User: The target is a gamma-glutamylcyclotransferase AIG2-like domain-containing protein from Cyanobacteriota. Its site mixes aromatic and aliphatic side chains with glutamates and glutamines, so a binder has to cover greasy surface while accommodating charged and polar groups.

The target sequence is MTDEPLSTLLRVFVYGSLKPGGFYYDRYCAGKVIKAQPAIVPGCLYGLPMGYPAMTEGAGTVHGVLLTFNDFGVLDNLDELEGYDPDLPSYENEYERRWLEVFDSKGESLGSAWAYVMKQQQAEQLGGTLIPKGNWQPS

The starting 64-residue minibinder is NDDGKILTTKEMLIIRLRRFIKLLAKQDGVYKSWEKKYSEEDLSKMTNEELIELAREVRELMQQ

A model of the two together, with the target as the first chain:
Amino acid sequence: MTDEPLSTLLRVFVYGSLKPGGFYYDRYCAGKVIKAQPAIVPGCLYGLPMGYPAMTEGAGTVHGVLLTFNDFGVLDNLDELEGYDPDLPSYENEYERRWLEVFDSKGESLGSAWAYVMKQQQAEQLGGTLIPKGNWQPS
Amino acid sequence: NDDGKILTTKEMLIIRLRRFIKLLAKQDGVYKSWEKKYSEEDLSKMTNEELIELAREVRELMQQ
Repeated sequence: MTDEPLSTLLRVFVYGSLKPGGFYYDRYCAGKVIKAQPAIVPGCLYGLPMGYPAMTEGAGTVHGVLLTFNDFGVLDNLDELEGYDPDLPSYENEYERRWLEVFDSKGESLGSAWAYVMKQQQAEQLGGTLIPKGNWQPS
Repeated sequence: NDDGKILTTKEMLIIRLRRFIKLLAKQDGVYKSWEKKYSEEDLSKMTNEELIELAREVRELMQQ
């Protein structure tokens, strides 16, 4: 029986290689995820020429998965993978980590979660291609 | 907020590549030498297309 409270949950919205079945899921998430459910976030999704996606601000819809962890240390590992360091200037970060509202398929709020986002200007400058349906399929 | 600086495409690609190469080397020590092989100086001599192709290669190697 553990004495730790269950009030400290880490919630992360993922839309690319961290989704269940995605390339990084097994290394970073499997065995640590206590809940996974389909979710959507307002925004635009770009496919980058390097072979991975970027979610940006915008009027579209991004489809992904809301992952819940009971180990907050997972966040440090995700920051390393996504190239986010809060101590660096924003232009040196590949993604920024944002706290944003997440929704189910009926449009009802699932509460807030962390997500890794890119500025739209940066995604376009890297040669990103808009994915109109907002759902990235690893190839 | 320090959004006043905008990186060139090459600068963005180099930052991403060096991070991915570190991750590859951490995952598989066979690739540890790539941190020296693909120094910032060496990457700066490559074209953007070459940098993109290297990023795809590193990503594929990480999947093995």

How does it sit on the target?

Advisor: Mainly through its first and fourth helices and its N-terminal loop. All structures and effects here come from comparing computed models, and none is measured. Each mutant is made from, and compared with, the best design so far.

User: What do the binder mutations Thr9→Gln and Arg59→Asn do?

Advisor: Thr9 hydrogen-bonds to the backbone of target Gln125, while Arg59 bonds to target Ser17 and rests on Tyr52. Predicted binding is essentially unchanged, so neither is kept. Gln9 bonds to the backbone of target Leu126 and Asn59 to Tyr24, perhaps an even trade.

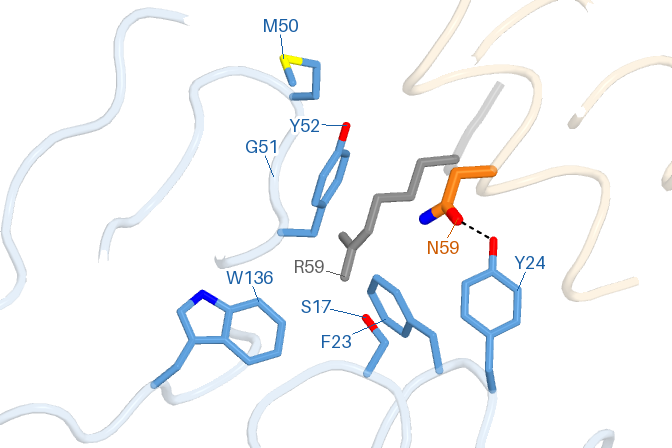
Arg59→Asn near target Ser17, Tyr24 and Tyr52, with the old side chain gray, the new one orange and target residues blue. The close-ups each come from a single predicted structure, whose polar contacts are dashed; the text follows the consensus of the predictions, so the two can differ.

User: And Arg19→His with Arg59→Val?

Advisor: Arg19 hydrogen-bonds to the target backbone at Gly83 and Glu92, and Arg59 meets Ser17 and Tyr52. This mutant is predicted to bind more tightly, and both mutations carry forward. His19 bonds to the target backbone at Glu80, Leu81 and Gly83, and Val59 keeps the Tyr52 contact. Histidine may fit that backbone well, but the credit can't be divided.

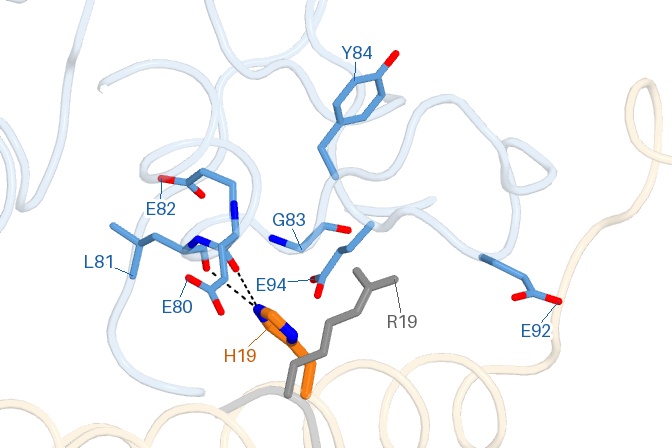
Arg19→His beside target Glu80, Leu81, Gly83 and Glu92.

User: What about Val59→Ala?

Advisor: Val59 lies against target Tyr52. Predicted affinity decreases, so valine stays. Ala59 only grazes target Tyr24; a lone methyl group may be too little here.

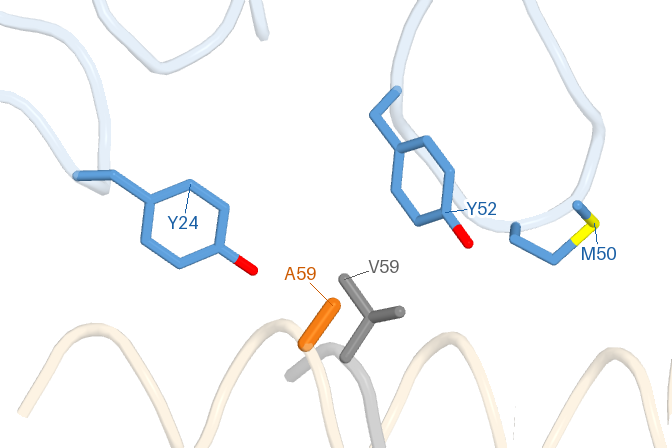
Val59→Ala near target Tyr24, Met50 and Tyr52.

User: Arg16→Asn together with Gln27→Phe?

Advisor: Arg16 hydrogen-bonds to target Tyr52 and the Glu82 backbone and touches Glu94 and Tyr95; Gln27 leans on target Arg27. The prediction is about level, and neither is adopted. Asn16 bonds to target Glu94, while Phe27 covers Arg27 and Tyr28, possibly offsetting the lost contacts.

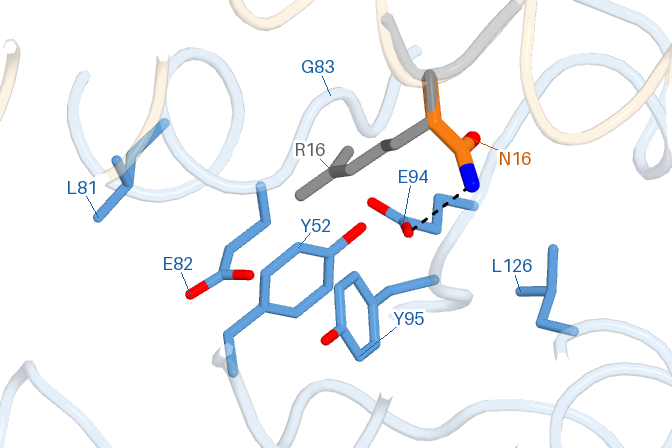
Arg16→Asn among target Tyr52, Glu82, Glu94 and Tyr95.

User: How does Arg16→Ile fare?

Advisor: It replaces the same arginine, with its bonds to target Tyr52 and Glu82. Predicted binding is improved, making this the best design so far. Ile16 packs against target Glu94 and Leu126. Nonpolar contact with the leucine seems worth more than those hydrogen bonds.

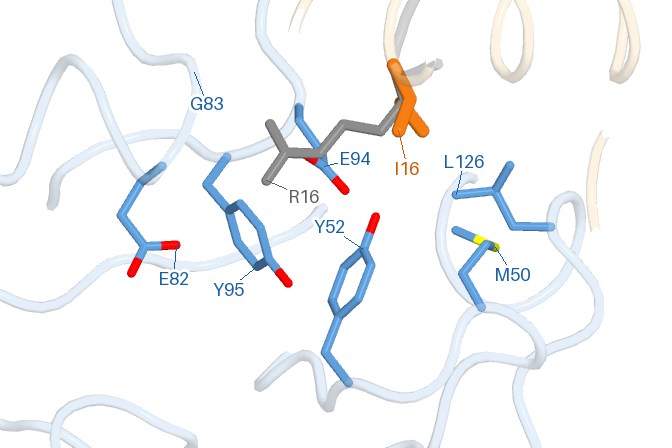
Arg16→Ile near target Tyr52, Glu94 and Leu126.

User: What happens with Met12→Gln and Ile16→Ala?

Advisor: Met12 lies across target Gln122, Gln125 and Leu126, and Ile16 against Glu94 and Leu126. The result is a large predicted loss, and both are dropped. Gln12 bonds to target Gln125 and still touches Leu126, but Ala16 hardly reaches the target. Stripping nonpolar bulk from around Leu126 is the likely cost, though either mutation could dominate.

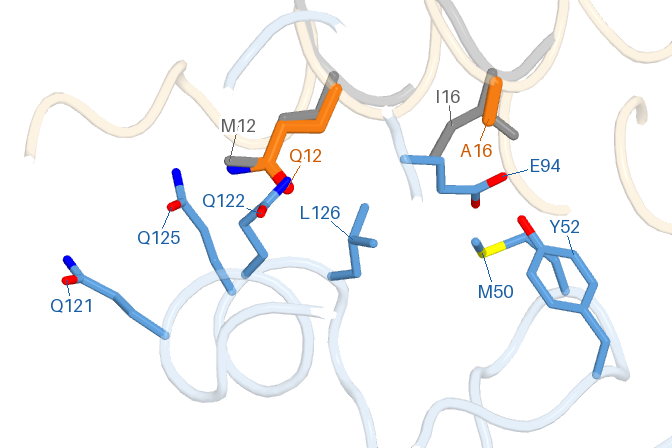
Met12→Gln and Ile16→Ala near target Glu94, Gln125 and Leu126.

User: Take Ile16→Tyr, Ala55→Ile, Val59→Arg and Gln63→Arg together.

Advisor: On the target, Ile16 touches Glu94 and Leu126, Ala55 Met50, Val59 Tyr52, and Gln63 Phe23. The mutant comes out ahead in the prediction, and all four carry forward. Tyr16 keeps isoleucine's partners and adds a hydrogen bond to target Gln122. Ile55 and Arg63 keep their predecessors' partners, while Arg59 bonds to target Ser17 and Tyr24 and lies against Phe23 and Tyr52. Larger side chains plausibly fill the interface better, but no single one can be credited.

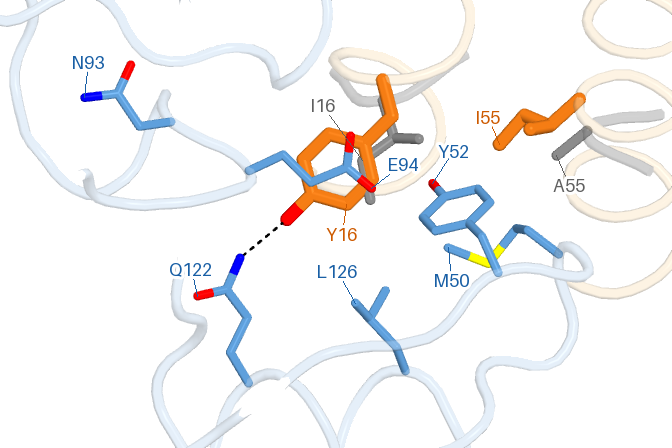
Ile16→Tyr and Ala55→Ile near target Met50, Glu94, Gln122 and Leu126.

User: Leu13→Met with Lys26→Tyr?

Advisor: Leu13 spans target Met50 and Leu126, and Lys26 forms a salt bridge with target Glu80. The pair is predicted to bind more weakly and is set aside. Met13 touches only Leu126, and Tyr26 finds no lasting partner. Losing either the packing or the charge pair could explain it.

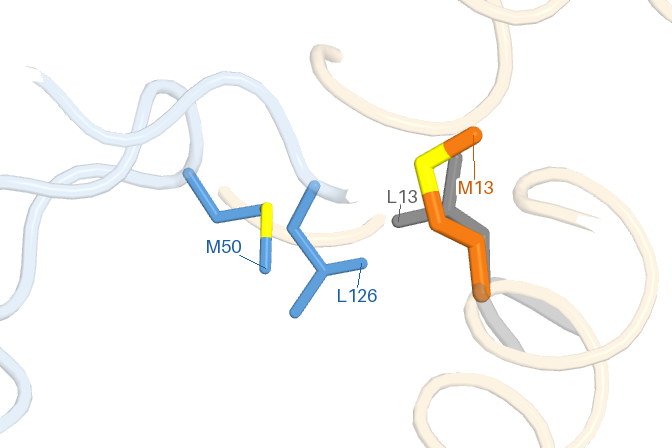
Leu13→Met near target Met50 and Leu126.

User: What of Leu7→Gln and Arg59→Phe?

Advisor: Leu7 rests on target Tyr91, its backbone bonded to Gln125; Arg59 engages target Ser17, Phe23, Tyr24 and Tyr52. Predicted binding is reduced, so neither stays. Gln7 retains leucine's contacts and adds a bond to the Tyr91 backbone, while Phe59 meets both Tyr24 and Tyr52 without hydrogen bonds. A polar residue at 7 or a rigid ring at 59 may fit poorly.

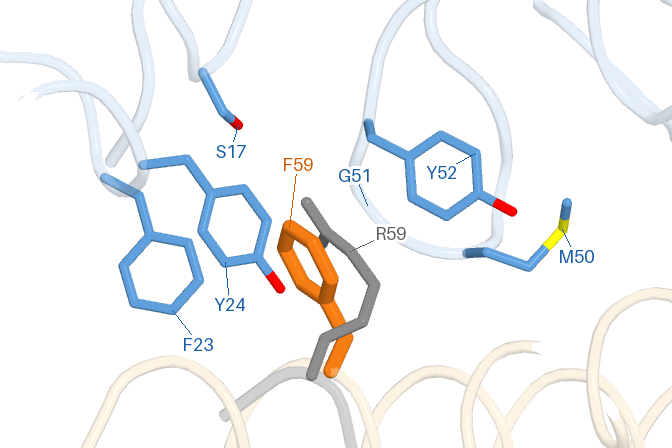
Arg59→Phe among target Ser17, Phe23, Tyr24 and Tyr52.

User: And Asp2→Thr plus Arg63→His?

Advisor: Asp2 hydrogen-bonds to target Ser90 and touches Tyr91; Arg63 lies on target Phe23. Predicted affinity holds about steady, and the design stays as it is. Thr2 loses stable contact, while His63 keeps Phe23 and bonds to its backbone. The effects may cancel, or both may be small.

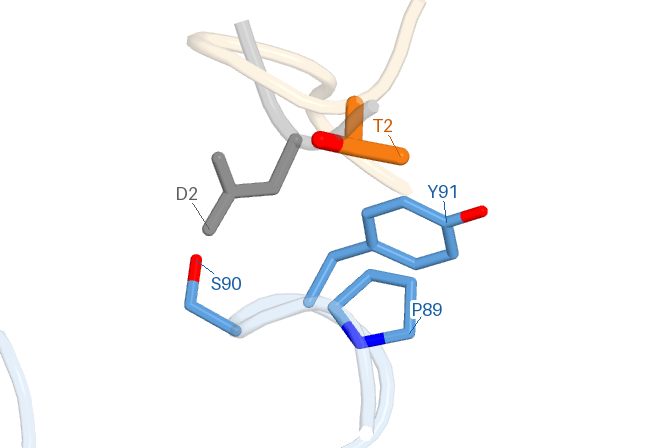
Asp2→Thr near target Pro89, Ser90 and Tyr91.

User: How about Asp2→His with Tyr16→Glu?

Advisor: Asp2 holds target Ser90 and Tyr91, and Tyr16 meets target Glu94, Leu126 and Gln122. Predicted affinity decreases sharply, and both are discarded. His2 only brushes Ser90. Glu16 bonds to target Tyr52 but leaves Leu126 and sits close to Glu94. Lost packing and repulsion between the glutamates are the likelier causes, since the previous mutant tolerates losing Asp2.

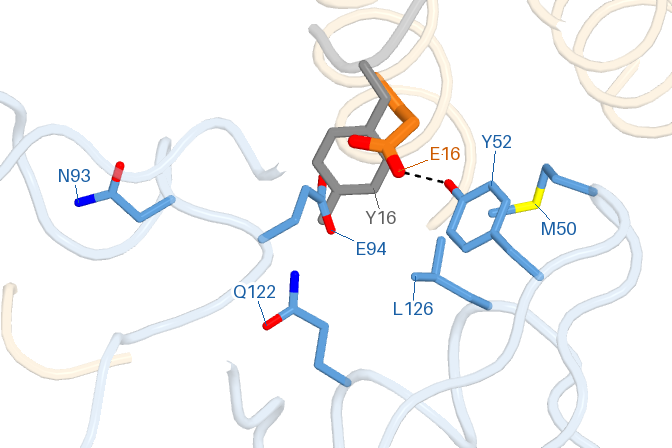
Tyr16→Glu near target Tyr52, Glu94 and Leu126.

User: What follows from Asp2→Glu, Ile52→Thr, Arg59→Thr and Glu60→Trp?

Advisor: On the target, Asp2 contacts Ser90 and Tyr91, Ile52 Pro49 and Met50, and Arg59 Ser17 and the aromatic cluster; Glu60 skims Phe23. Predicted binding barely moves, and none is kept. Thr52 preserves isoleucine's contacts, but Glu2, Thr59 and Trp60 make little or none. The contacts don't explain why Thr59 is tolerated here when Ala59 is costly in the earlier design.

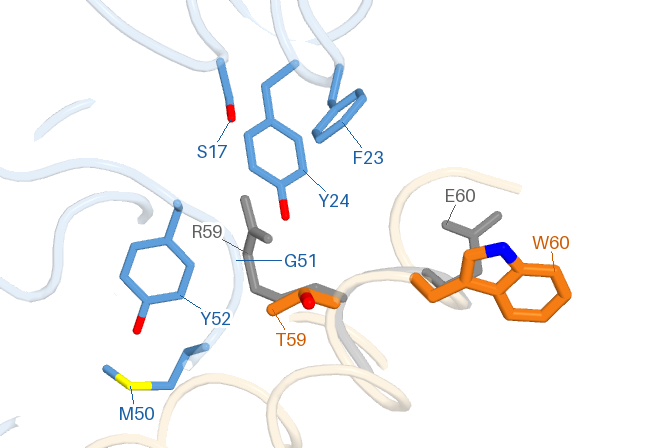
Arg59→Thr and Glu60→Trp near target Phe23, Tyr24 and Met50.

User: Ile6→Leu and Leu23→Trp?

Advisor: Ile6 grazes target Gln121 and Gln125, while Leu23 packs against target Glu80 and Leu81. This mutant comes out behind in the prediction and is dropped. Leu6 remains marginal. Trp23 meets target Arg27, Tyr28 and Glu80 but not Leu81, and binder Phe20 and Gln27 lose their target contacts. The bulky ring probably disturbs its neighbours.

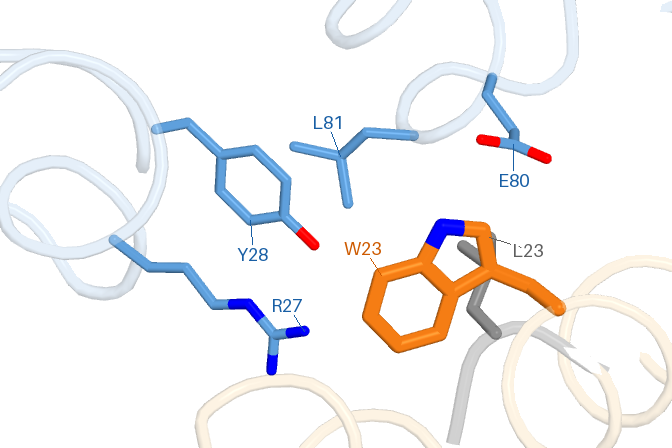
Leu23→Trp among target Arg27, Tyr28, Glu80 and Leu81.

User: What about Ile52→Val, Arg59→Glu, Glu60→Gly and Gln64→Met?

Advisor: Ile52 covers target Pro49 and Met50, and Arg59 bonds to target Ser17 and Tyr24; Glu60 and Gln64 scarcely reach the target. There is no clear predicted change, so none carries forward. Val52 keeps both partners, Glu59 bonds to Tyr24 and touches target Tyr52, and Gly60 and Met64 make no stable contact. Position 59 apparently needs no positive charge.

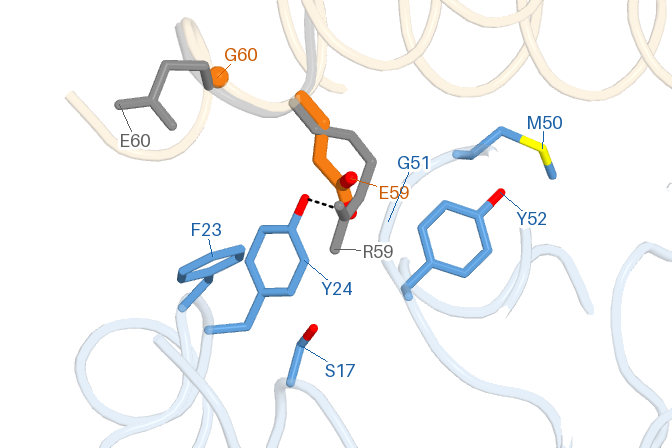
Arg59→Glu and Glu60→Gly near target Phe23, Tyr24 and Tyr52.

User: What does Lys5→Arg do?

Advisor: Lys5 lies on target Tyr91. Predicted affinity is about the same, and lysine stays. Arg5 makes the same contact, so either long, basic side chain seems to serve.

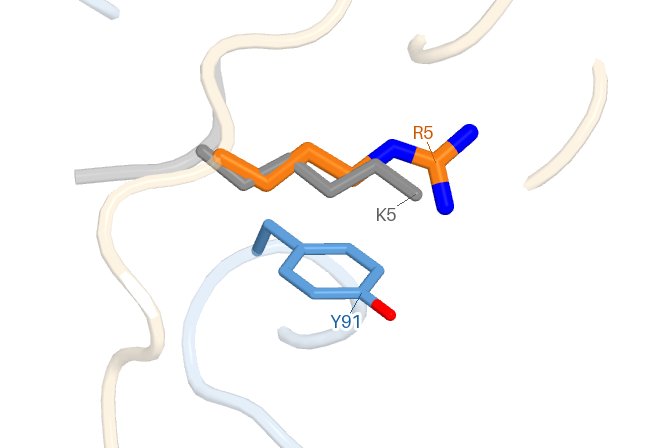
Lys5→Arg beside target Tyr91.

User: And Arg59→Gln?

Advisor: Arg59 bonds to target Ser17 and Tyr24 and touches Phe23 and Tyr52. The mutant comes out level in the prediction and isn't adopted. Gln59 keeps Tyr52 and bonds to the target's Met50 backbone, apparently an adequate substitute.

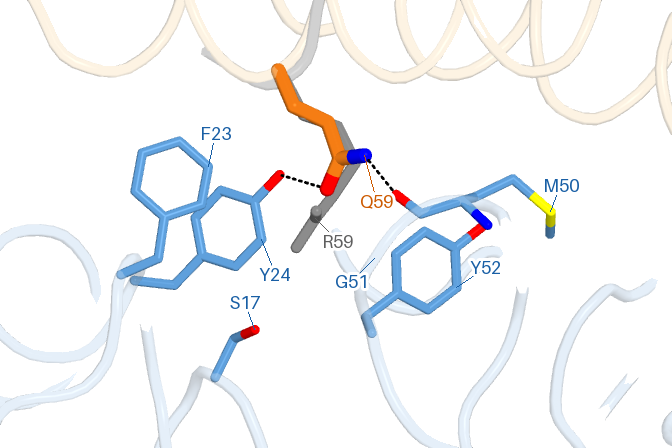
Arg59→Gln near target Ser17, Tyr24, Met50 and Tyr52.

User: Leu7→Met?

Advisor: Leu7 touches target Tyr91 and bonds through its backbone to Gln125. Predicted binding is unchanged, so leucine remains. Met7 preserves both contacts, as might be expected of a similarly sized nonpolar residue.

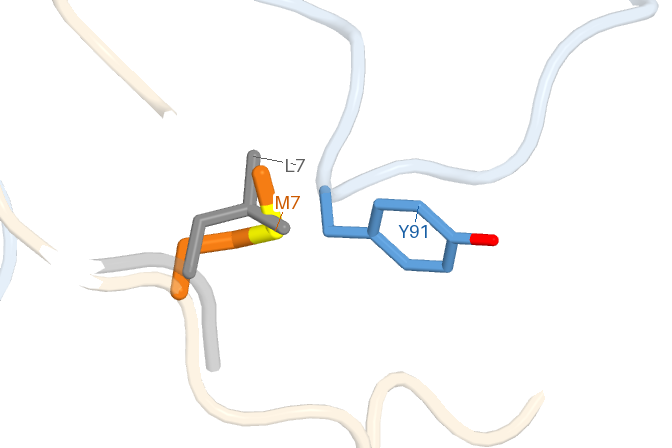
Leu7→Met beside target Tyr91.

User: What does Arg59→Asn do by itself?

Advisor: It replaces the arginine spanning target Ser17, Phe23, Tyr24 and Tyr52. There is neither a predicted gain nor a loss, and arginine stays. Asn59 keeps only a hydrogen bond to Tyr24, suggesting that arginine's other contacts add little on balance.

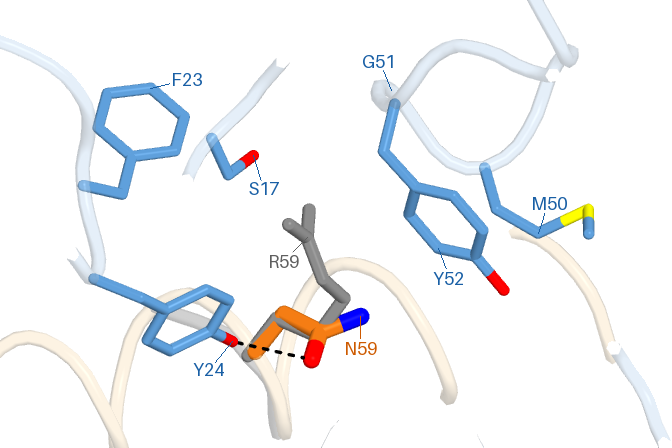
Arg59→Asn near target Ser17, Phe23, Tyr24 and Tyr52.

User: And Leu23→Ala?

Advisor: Leu23 sits against target Glu80 and Leu81. The mutant is predicted to bind more weakly, so leucine is retained. Ala23 makes no lasting contact, and binder His19 also lets go of Glu80. Leucine probably fills this spot and helps seat the helix.

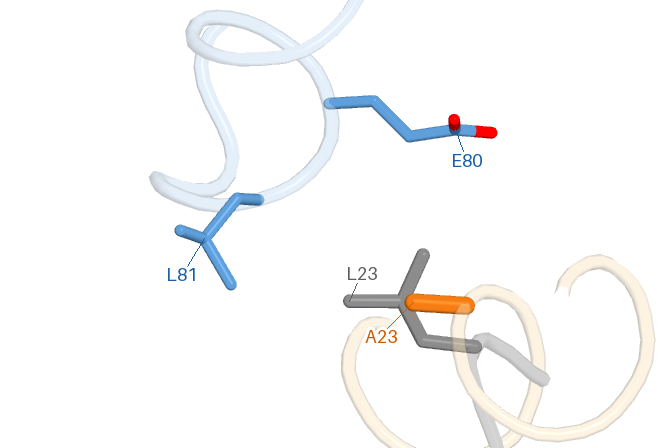
Leu23→Ala near target Glu80 and Leu81.

User: Which design is best overall?

Advisor: The one reached with Ile16→Tyr and its three companion mutations. Its net changes are Arg16→Tyr, Arg19→His, Ala55→Ile and Gln63→Arg, with position 59 back at arginine. It is predicted to bind far more tightly than the starting design, with a confidently modelled interface.

Its sequence is NDDGKILTTKEMLIIYLRHFIKLLAKQDGVYKSWEKKYSEEDLSKMTNEELIELIREVRELMRQ

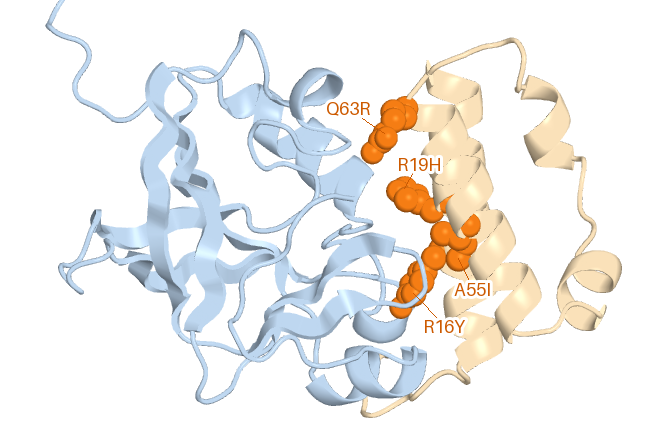
The final complex, with the target pale blue, the binder pale orange and side chains that differ from the start as orange spheres.

User: So what does this target want from a binder?

Advisor: The predictions favor nonpolar bulk around target Leu126 and Met50. Binder position 16 is the clearest case, with isoleucine or tyrosine, supported by Met12, Leu13 and Ile55, whose separate contributions are untested. Against target Glu80 and Leu81, they favor a medium-sized leucine at 23, flanked in the best design by His19 bonding to the backbone and Lys26 supplying a salt bridge.

Position 59 accepts arginine, glutamine or asparagine, and positions 2, 5, 52, 60 and 63 tolerate the substitutions seen in the level mutants. Leucine or methionine suits 7.

The predictions argue against alanine at 23 or 59. Less certainly, because these mutations come paired with others, they also disfavor alanine at 16, tryptophan at 23, phenylalanine at 59, and a negative charge at 16 next to target Glu94.